# Nanobody mutations at a helix end of CutA

A phenylalanine at the end of a helix marks this site on the divalent-cation tolerance protein CutA, close to both ends of the chain. The binder is a nanobody, numbered sequentially rather than by an antibody scheme. All structures and binding outcomes here are computed, not measured.

Target: MTHQTKLIYVFWMCREKQEAKKIIRGLLDQRLIACASIFPEVESIYRWEGKIEESQEVKVILKTTLKHFGAAQSYIQKHCSYEVPEILQVDIAQGNPRYLSWVVQETSFSDHS

Starting nanobody: EVQLVESGGGLVQAGESLRLSCAASGSTFNIIYMGWYRQPPGKQREGVAAITERGTLQYAESVKGRFAISKANAKNTVYLQMNSLRPEDTAVYYCKVIVNLVDYWGQGTQVTVSS

The two are predicted to dock like this:
């Protein structure tokens, strides 16, 4: 079915919870996402400038459709405090049909093509 | 396959009303969303009004209070009542229906509002 709407998660790492909530409200207002889950205390461990560093961040999982990824990413990048934020598409292979339909219904109004 | 038949467009003067209709036929089991979008001259297509399978209504801010969406489930038909029309409402109006997560678009009907 080449015309079927593809459901996605968007994994997004944010500096702090209040920033995440502000951006999430903007995404919801524009109907670019149906829902967001916030994981407020995430420890990230990574190599930066030759050293292993640790920091606390906020992980956000957004629920939306593939056609809205670009607009959601642009909105997050415009408003977040990170210069290069983690924003990743994760495809949803299948799920509860009623839930998937709800995601589609909540985001279809923002289609413009 | 799903076929959409739009009707009700035309030329009217500012302040007048039009009623658009969109009838869906074919494989229409499980319609989850019916809506109207418009494309003004030289602009992107934008959402105007929509109704979900549970009856939840969505409207663009620019049309709230003037336009009303409704549906006739027995006919798989969605309507857009457009009152107090303004020249900026001039656009090609498109019906969109979603069946089992598949988008179907109508061919569009022209609405022209003269001042």
């Amino acid at each position: 079915m080449t015309h079927q709407t593809k459901l996605i998660y968007v994994f997004w790492m944010c500096r702090e919870k209040q920033e995440a909530k502000k951006i999430i409200r903007g995404l919801l207002d524009q109907r670019l996402i149906a829902c967001a889950s916030i994981f407020p205390e995430v420890e990230s461990i990574y190599r930066w400038e030759g050293k292993i560093e640790e920091s606390q961040e906020v992980k956000v999982i957004l629920k939306t459709t593939l056609k809205h990824f670009g607009a959601a990413q642009s909105y997050i990048q415009k408003h977040c405090s990170y210069e290069v934020p983690e924003i990743l598409q994760v495809d949803i292979a299948q799920g509860n049909p009623r839930y998937l339909s709800w995601v589609v219904q909540e985001t279809s109004f923002s289609d413009h093509s | 396959e799903v076929q959409l038949v739009e009707s009700g467009g035309g030329l009217v003067q500012a302040g007048e009303s039009l009623r658009l209709s969109c009838a869906a036929s074919g494989s229409t089991f499980n319609i989850i969303y019916m809506g109207w979008y418009r494309q003004p001259p030289g602009k992107q297509r934008e959402g105007v009004a929509a109704i979900t399978e549970r009856g939840t209504l969505q409207y663009a801010e620019s049309v709230k209070g003037r336009f009303a969406i409704s549906k006739a489930n027995a006919k798989n038909t969605v309507y857009l009542q457009m009152n107090s029309l303004r020249p900026e409402d001039t656009a090609v109006y498109y019906c969109k229906v979603i069946v089992n997560l598949v988008d179907y678009w109508g061919q569009g009907t022209q609405v022209t509002v003269s001042s």

Each variant is compared with the parent sequence, the best design up to that point. Mutations are always in the binder.

## 1. Positions 32, 58 and 98

The mutations are isoleucine 32 to glutamine, glutamine 58 to arginine and isoleucine 98 to glutamate. In the parent, these positions touch target Ser101 and Gln105, Arg31 and Phe109, and Val104, respectively. Predicted binding strength shrinks sharply, and no reliable complex emerges. Arginine may repel target Arg31, and glutamate may suit Val104 poorly.

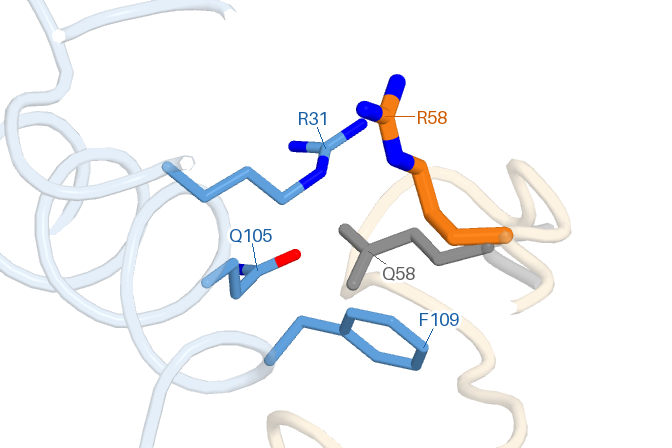
Glutamine 58 to arginine, overlaid on the parent's pose near target Arg31, Gln105 and Phe109, with old side chains gray, new ones orange and target residues blue. Here and below, any dashes link polar atoms that lie close in one sampled model; the text goes by what most predictions agree on, which may be fewer bonds.

## 2. Positions 33 and 53

Tyrosine 33 to phenylalanine accompanies glutamate 53 to lysine. The tyrosine, in CDR1, contacts target Ser108 and hydrogen-bonds to the Phe109 backbone; the CDR2 glutamate grazes Gln105. Predicted affinity hardly changes. The new ring lies against Ser108 and Phe109, perhaps offsetting the lost hydroxyl, while the lysine's backbone bonds to Gln105.

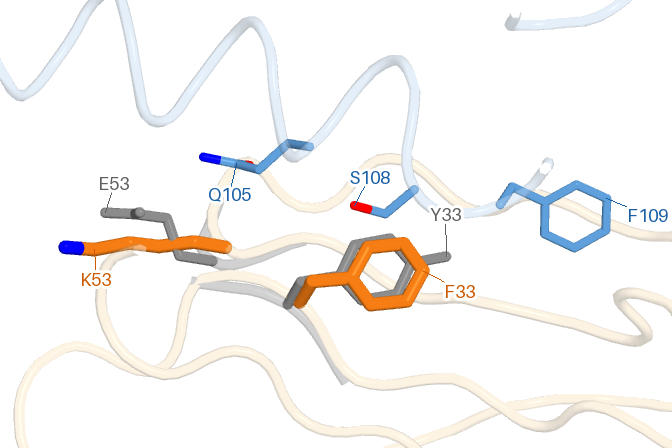
Tyrosine 33 to phenylalanine and glutamate 53 to lysine, with target Gln105, Ser108 and Phe109.

## 3. Positions 96 and 102

CDR3 receives lysine 96 to glutamate and valine 102 to isoleucine. The lysine forms a salt bridge with target Asp111, near Lys67, and the valine touches Gln4. The modelled consequence for complex formation is a large loss, with no dependable pose. Turning the salt bridge into repulsion is the likelier cause.

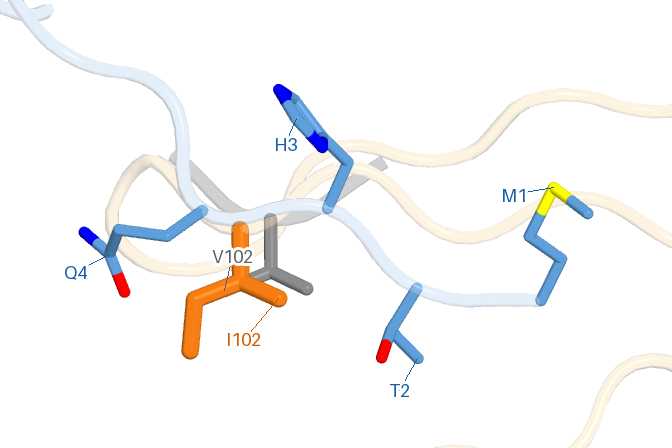
Valine 102 to isoleucine, with target Met1 through Gln4.

## 4. Positions 33, 50 and 59

This variant combines tyrosine 33 to arginine, alanine 50 to leucine and tyrosine 59 to methionine. All three original residues meet target Phe109, Tyr59 only faintly. The set is predicted to be highly detrimental, and its placement is uncertain. Added charge and bulk may disturb the surface that receives Phe109.

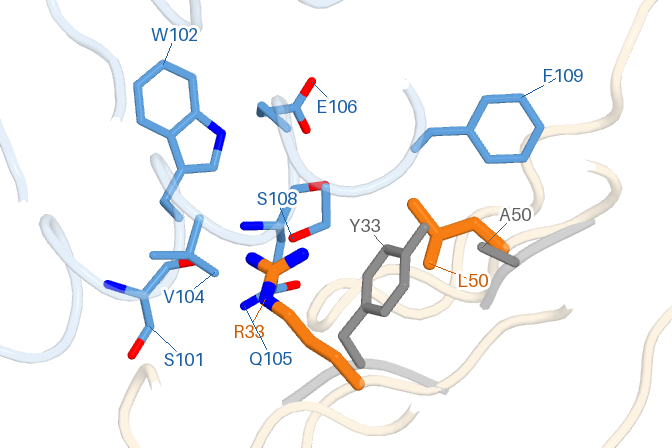
Tyrosine 33 to arginine and alanine 50 to leucine, overlaid on the parent's pose beside target Gln105, Ser108 and Phe109.

## 5. Positions 50 and 102

Alanine 50 to phenylalanine is paired with valine 102 to histidine, at contacts with target Phe109 and Gln4. Computed binding strength falls steeply. The phenylalanine reaches Arg31 and Phe109, and the histidine retains Gln4. However, binder Tyr33 loses its bond to Phe109 and Tyr37 its packing there, suggesting crowding by the new ring.

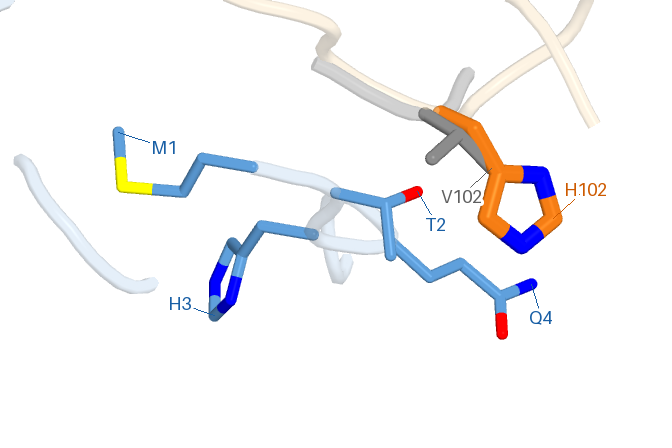
Valine 102 to histidine, with target Met1 through Gln4.

## 6. Positions 53 and 101

The mutations are glutamate 53 to asparagine, near target Gln105, and leucine 101 to isoleucine. The CDR3 leucine rests on target Leu100 and Val104, with its backbone bonded to Thr5. Predicted affinity stays about level. Asparagine bonds to Gln105, while isoleucine keeps the leucine's contacts and adds Gln4, so either branched shape seems acceptable.

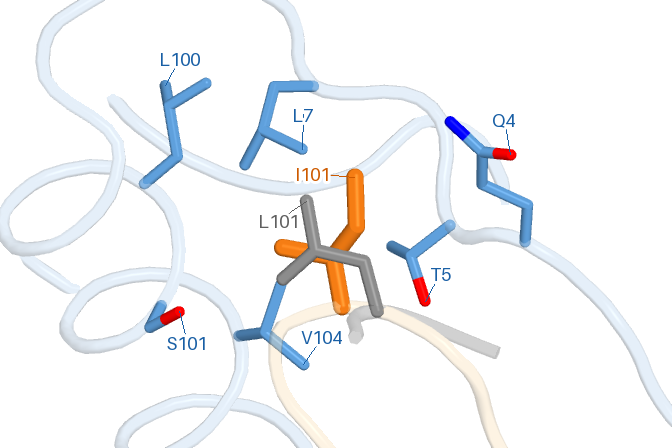
Leucine 101 to isoleucine, with target Gln4, Thr5, Leu100 and Val104.

## 7. Positions 32 and 52

Isoleucine 32 to valine comes with threonine 52 to leucine. Both original residues touch target Gln105, and the isoleucine also reaches Ser101. The model gives a gain in complex formation, and this becomes the parent sequence. Both replacements contact Gln105, and binder Glu53 bonds to it through its backbone, although Tyr33 loses its bond to Phe109. The pair may fit better around the glutamine's methylene groups.

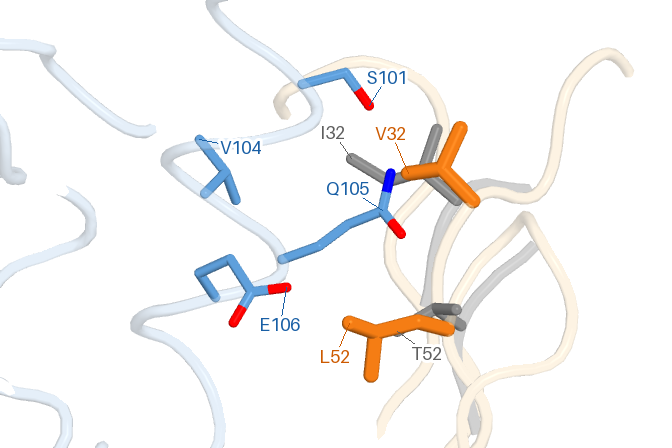
Isoleucine 32 to valine and threonine 52 to leucine, with target Ser101, Val104 and Gln105.

## 8. Positions 59 and 104

Tyrosine 59 to isoleucine joins tyrosine 104 to proline. The former tyrosine skims target Phe109; the latter, in CDR3, lies on Thr2. The pair is expected to harm binding badly and yields no trustworthy pose. Proline may distort the stretch running alongside the target's N-terminus.

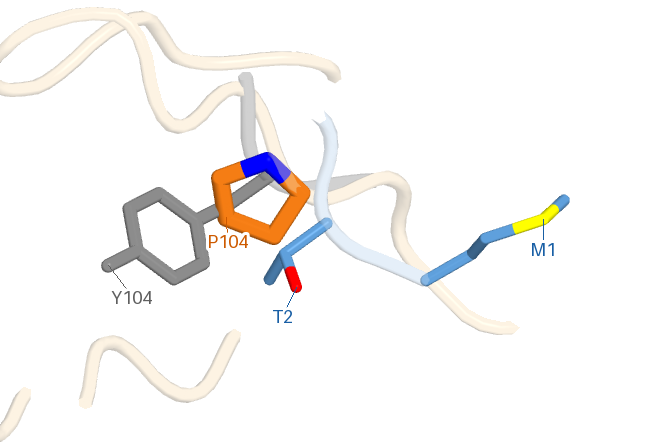
Tyrosine 104 to proline, overlaid on the parent's pose beside target Met1 and Thr2.

## 9. Positions 33 and 103

The mutations are tyrosine 33 to phenylalanine and aspartate 103 to glutamine. The tyrosine now touches target Gln105 and Ser108. The CDR3 aspartate pairs backbones with target His3 and forms a salt bridge with Lys67, but sits near Asp111. Predicted binding weakens greatly. Glutamine keeps the His3 pairing and bonds to Thr5, while phenylalanine retains only Ser108. The lost salt bridge and reduced packing may both matter.

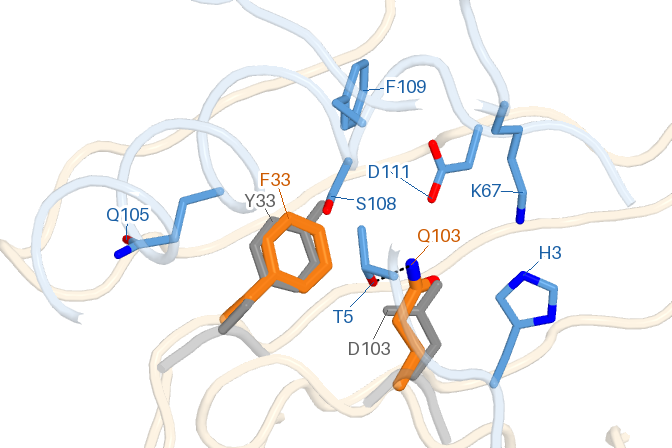
Aspartate 103 to glutamine and tyrosine 33 to phenylalanine, with target Thr5, Lys67, Ser108 and Asp111.

## 10. Positions 53, 54 and 103

This variant carries glutamate 53 to lysine, arginine 54 to serine and aspartate 103 to glutamine. The glutamate bonds to target Gln105, the arginine lies near Arg98, and the aspartate pairs with Lys67. Predicted affinity decreases sharply, and the binder finds no convincing position. Three charges change together, leaving the cause unresolved.

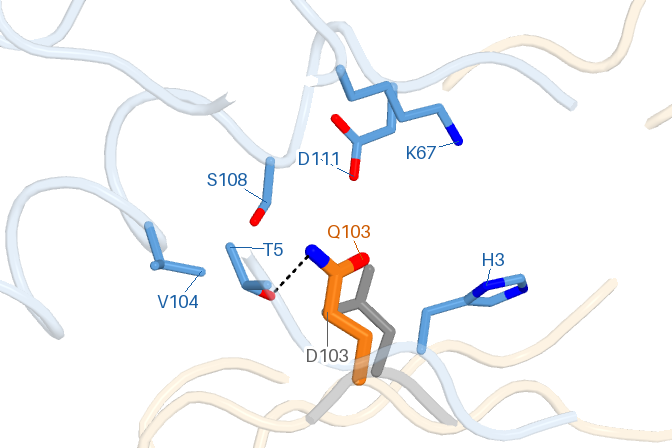
Aspartate 103 to glutamine, with target His3, Thr5, Lys67 and Asp111.

## 11. Positions 33 and 50

Tyrosine 33 to tryptophan is combined with alanine 50 to glycine. The tyrosine contacts target Gln105 and Ser108, and the alanine Phe109. Complex formation suffers a heavy predicted loss, with no settled pose. Tryptophan may be too large, or glycine may remove a useful methyl group beside Phe109.

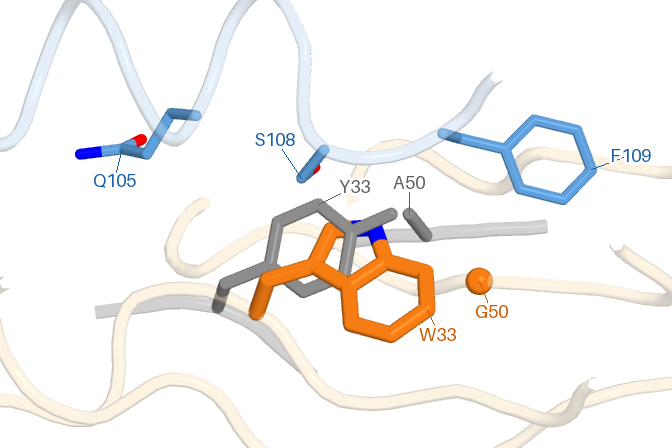
Tyrosine 33 to tryptophan and alanine 50 to glycine, with target Gln105, Ser108 and Phe109.

## 12. Positions 53 and 59

CDR2 receives glutamate 53 to leucine and tyrosine 59 to leucine. The glutamate bonds to target Gln105 through side chain and backbone, while the tyrosine brushes Phe109. The pair is predicted to be strongly detrimental. Leu53 keeps only the backbone bond, and binder Tyr33 leaves Gln105. Leu59 remains marginal, so contacts explain the drop only partly.

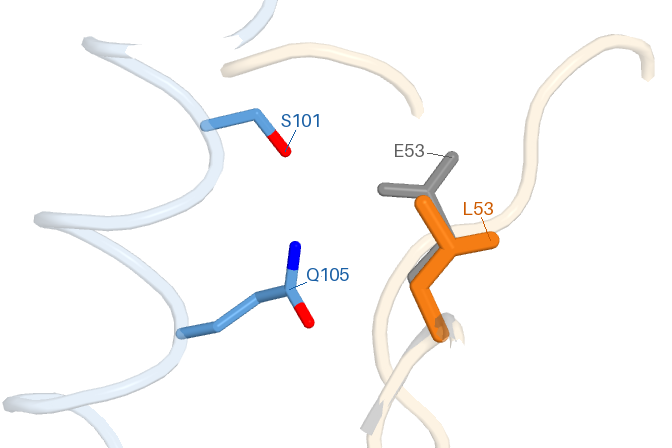
Glutamate 53 to leucine, with target Ser101 and Gln105.

## 13. Positions 32 and 59

Valine 32 to tryptophan accompanies tyrosine 59 to phenylalanine. The valine rests on target Gln105, and the tyrosine is at the margin of Phe109. Modelled binding strength shrinks markedly. Tryptophan adds contact with Ser101 and Phe59 stays peripheral, which offers no clear explanation.

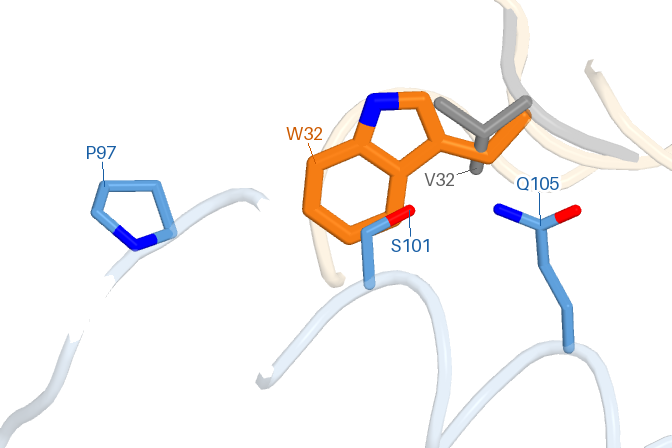
Valine 32 to tryptophan, with target Pro97, Ser101 and Gln105.

## 14. Positions 32 and 96

The mutations are valine 32 to tyrosine, against target Gln105, and lysine 96 to histidine, at the Asp111 salt bridge. Predicted affinity drops far, and no credible complex forms. Histidine is shorter and mostly neutral, so probably replaces lysine poorly; tyrosine may also crowd the helix.

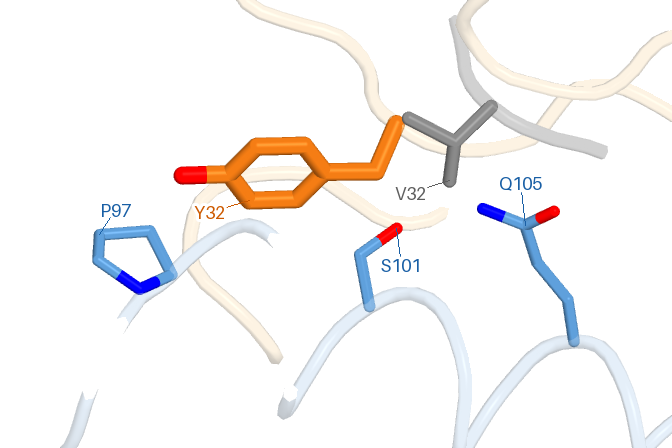
Valine 32 to tyrosine, with target Pro97, Ser101 and Gln105.

## 15. Positions 33, 58 and 103

Tyrosine 33 to phenylalanine and aspartate 103 to glutamine return, now with glutamine 58 to isoleucine. In the parent these positions meet target Gln105 and Ser108, His3 and Lys67, and Arg31 and Phe109, respectively. The model shows essentially no difference in complex formation. Ile58 keeps the glutamine's partners, Phe33 reaches Phe109, and Gln103 bonds to Thr5. Only Ile58 separates this from the much poorer variant 9, so it helps in this background, probably through nonpolar contact with Phe109.

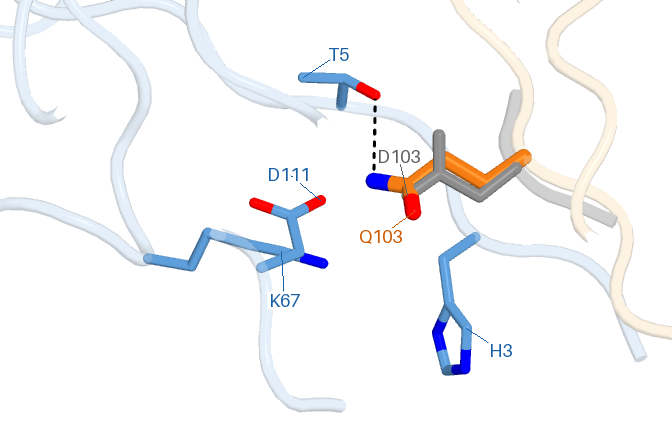
Aspartate 103 to glutamine, with target His3, Thr5, Lys67 and Asp111.

## 16. Positions 52 and 102

Leucine 52 to isoleucine comes with valine 102 to alanine. The leucine contacts target Gln105, and the valine lightly touches Thr2 through Gln4. The pair is likely detrimental to binding, by the model. Isoleucine retains Gln105, but binder Tyr33 loses it and alanine no longer reaches Thr2, suggesting a looser fit.

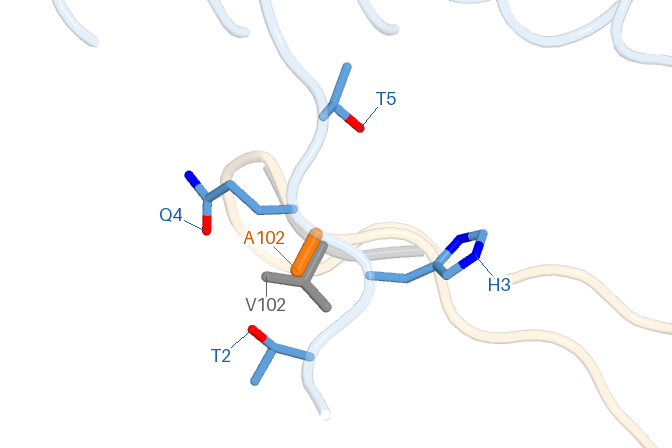
Valine 102 to alanine, with target Thr2 through Thr5.

## 17. Positions 33, 58 and 98

This variant combines tyrosine 33 to phenylalanine, glutamine 58 to isoleucine and isoleucine 98 to valine. The first two positions flank target Ser108 and Phe109, while Ile98 sits on Val104. Predicted binding strength grows, making this the parent sequence. Phe33 spans Gln105, Ser108 and Phe109, Ile58 contacts Arg31 and Phe109, and Val98 only grazes the helix. A more nonpolar surround for Phe109 plausibly contributes, though no mutation is isolated.

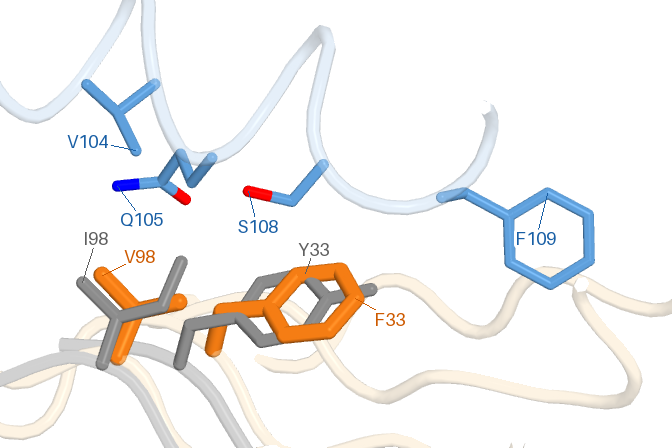
Tyrosine 33 to phenylalanine and isoleucine 98 to valine, with target Val104, Gln105, Ser108 and Phe109.

## 18. Positions 29 and 103

Phenylalanine 29 to aspartate joins aspartate 103 to glutamine. The CDR1 phenylalanine has no lasting target contact; Asp103 lies between target Lys67 and Asp111. Predicted affinity increases, and both mutations are kept. Asp29 also stays clear of the target. Gln103 bonds to Thr5 and Asp111, and binder Tyr37 and Arg45 gain contacts with His112. Relieving repulsion from Asp111 may help, but variants 9, 10 and 15 suggest any benefit depends on the accompanying mutations.

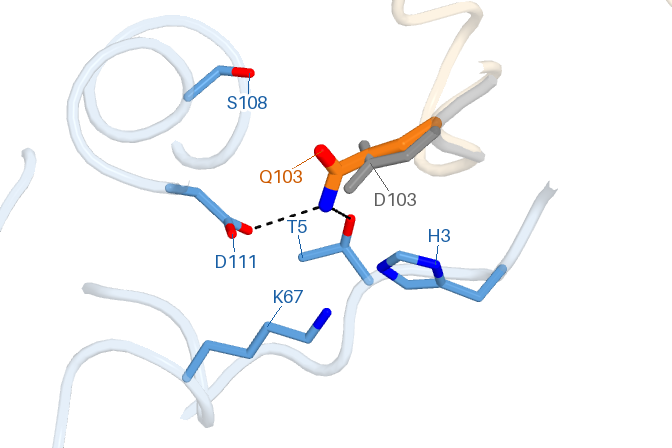
Aspartate 103 to glutamine, with target His3, Thr5, Lys67 and Asp111.

## The resulting design

Variant 18 is the best overall, carrying Asp29, Val32, Phe33, Leu52, Ile58, Val98 and Gln103. It is predicted to bind far better than the start, with a confidently modelled interface.

Final nanobody: EVQLVESGGGLVQAGESLRLSCAASGSTDNIVFMGWYRQPPGKQREGVAAILERGTLIYAESVKGRFAISKANAKNTVYLQMNSLRPEDTAVYYCKVVVNLVQYWGQGTQVTVSS

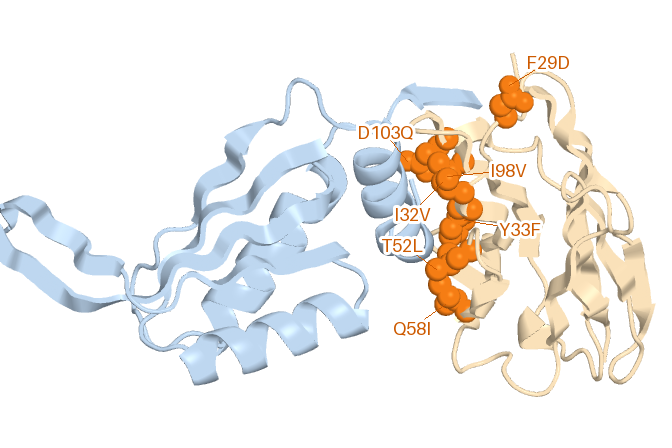
The final complex, with the target pale blue, the binder pale orange and side chains differing from the start as orange spheres.

## What this target wants

The predictions favor a largely nonpolar surround for target Phe109: binder Phe33, Tyr37 and Ile58, with a small alanine at 50. Target Gln105 suits aliphatic Val32 and Leu52, alongside a backbone bond from Glu53.

At the target's N-terminus, the models favor backbone pairing of binder residues 101, 103 and 105 with Thr5, His3 and Met1. Position 101 takes leucine or isoleucine against target Leu100. Near target Asp111, they favor Lys96 and, in the final background, neutral Gln103, while framework Tyr37, Arg45 and Trp105 hold His112.

The predictions argue against large aromatics at 32, arginine or tryptophan at 33, proline at 104, and replacing Ala50, Tyr59 or Lys96. Each of these appears only alongside other mutations, so the individual warnings remain tentative.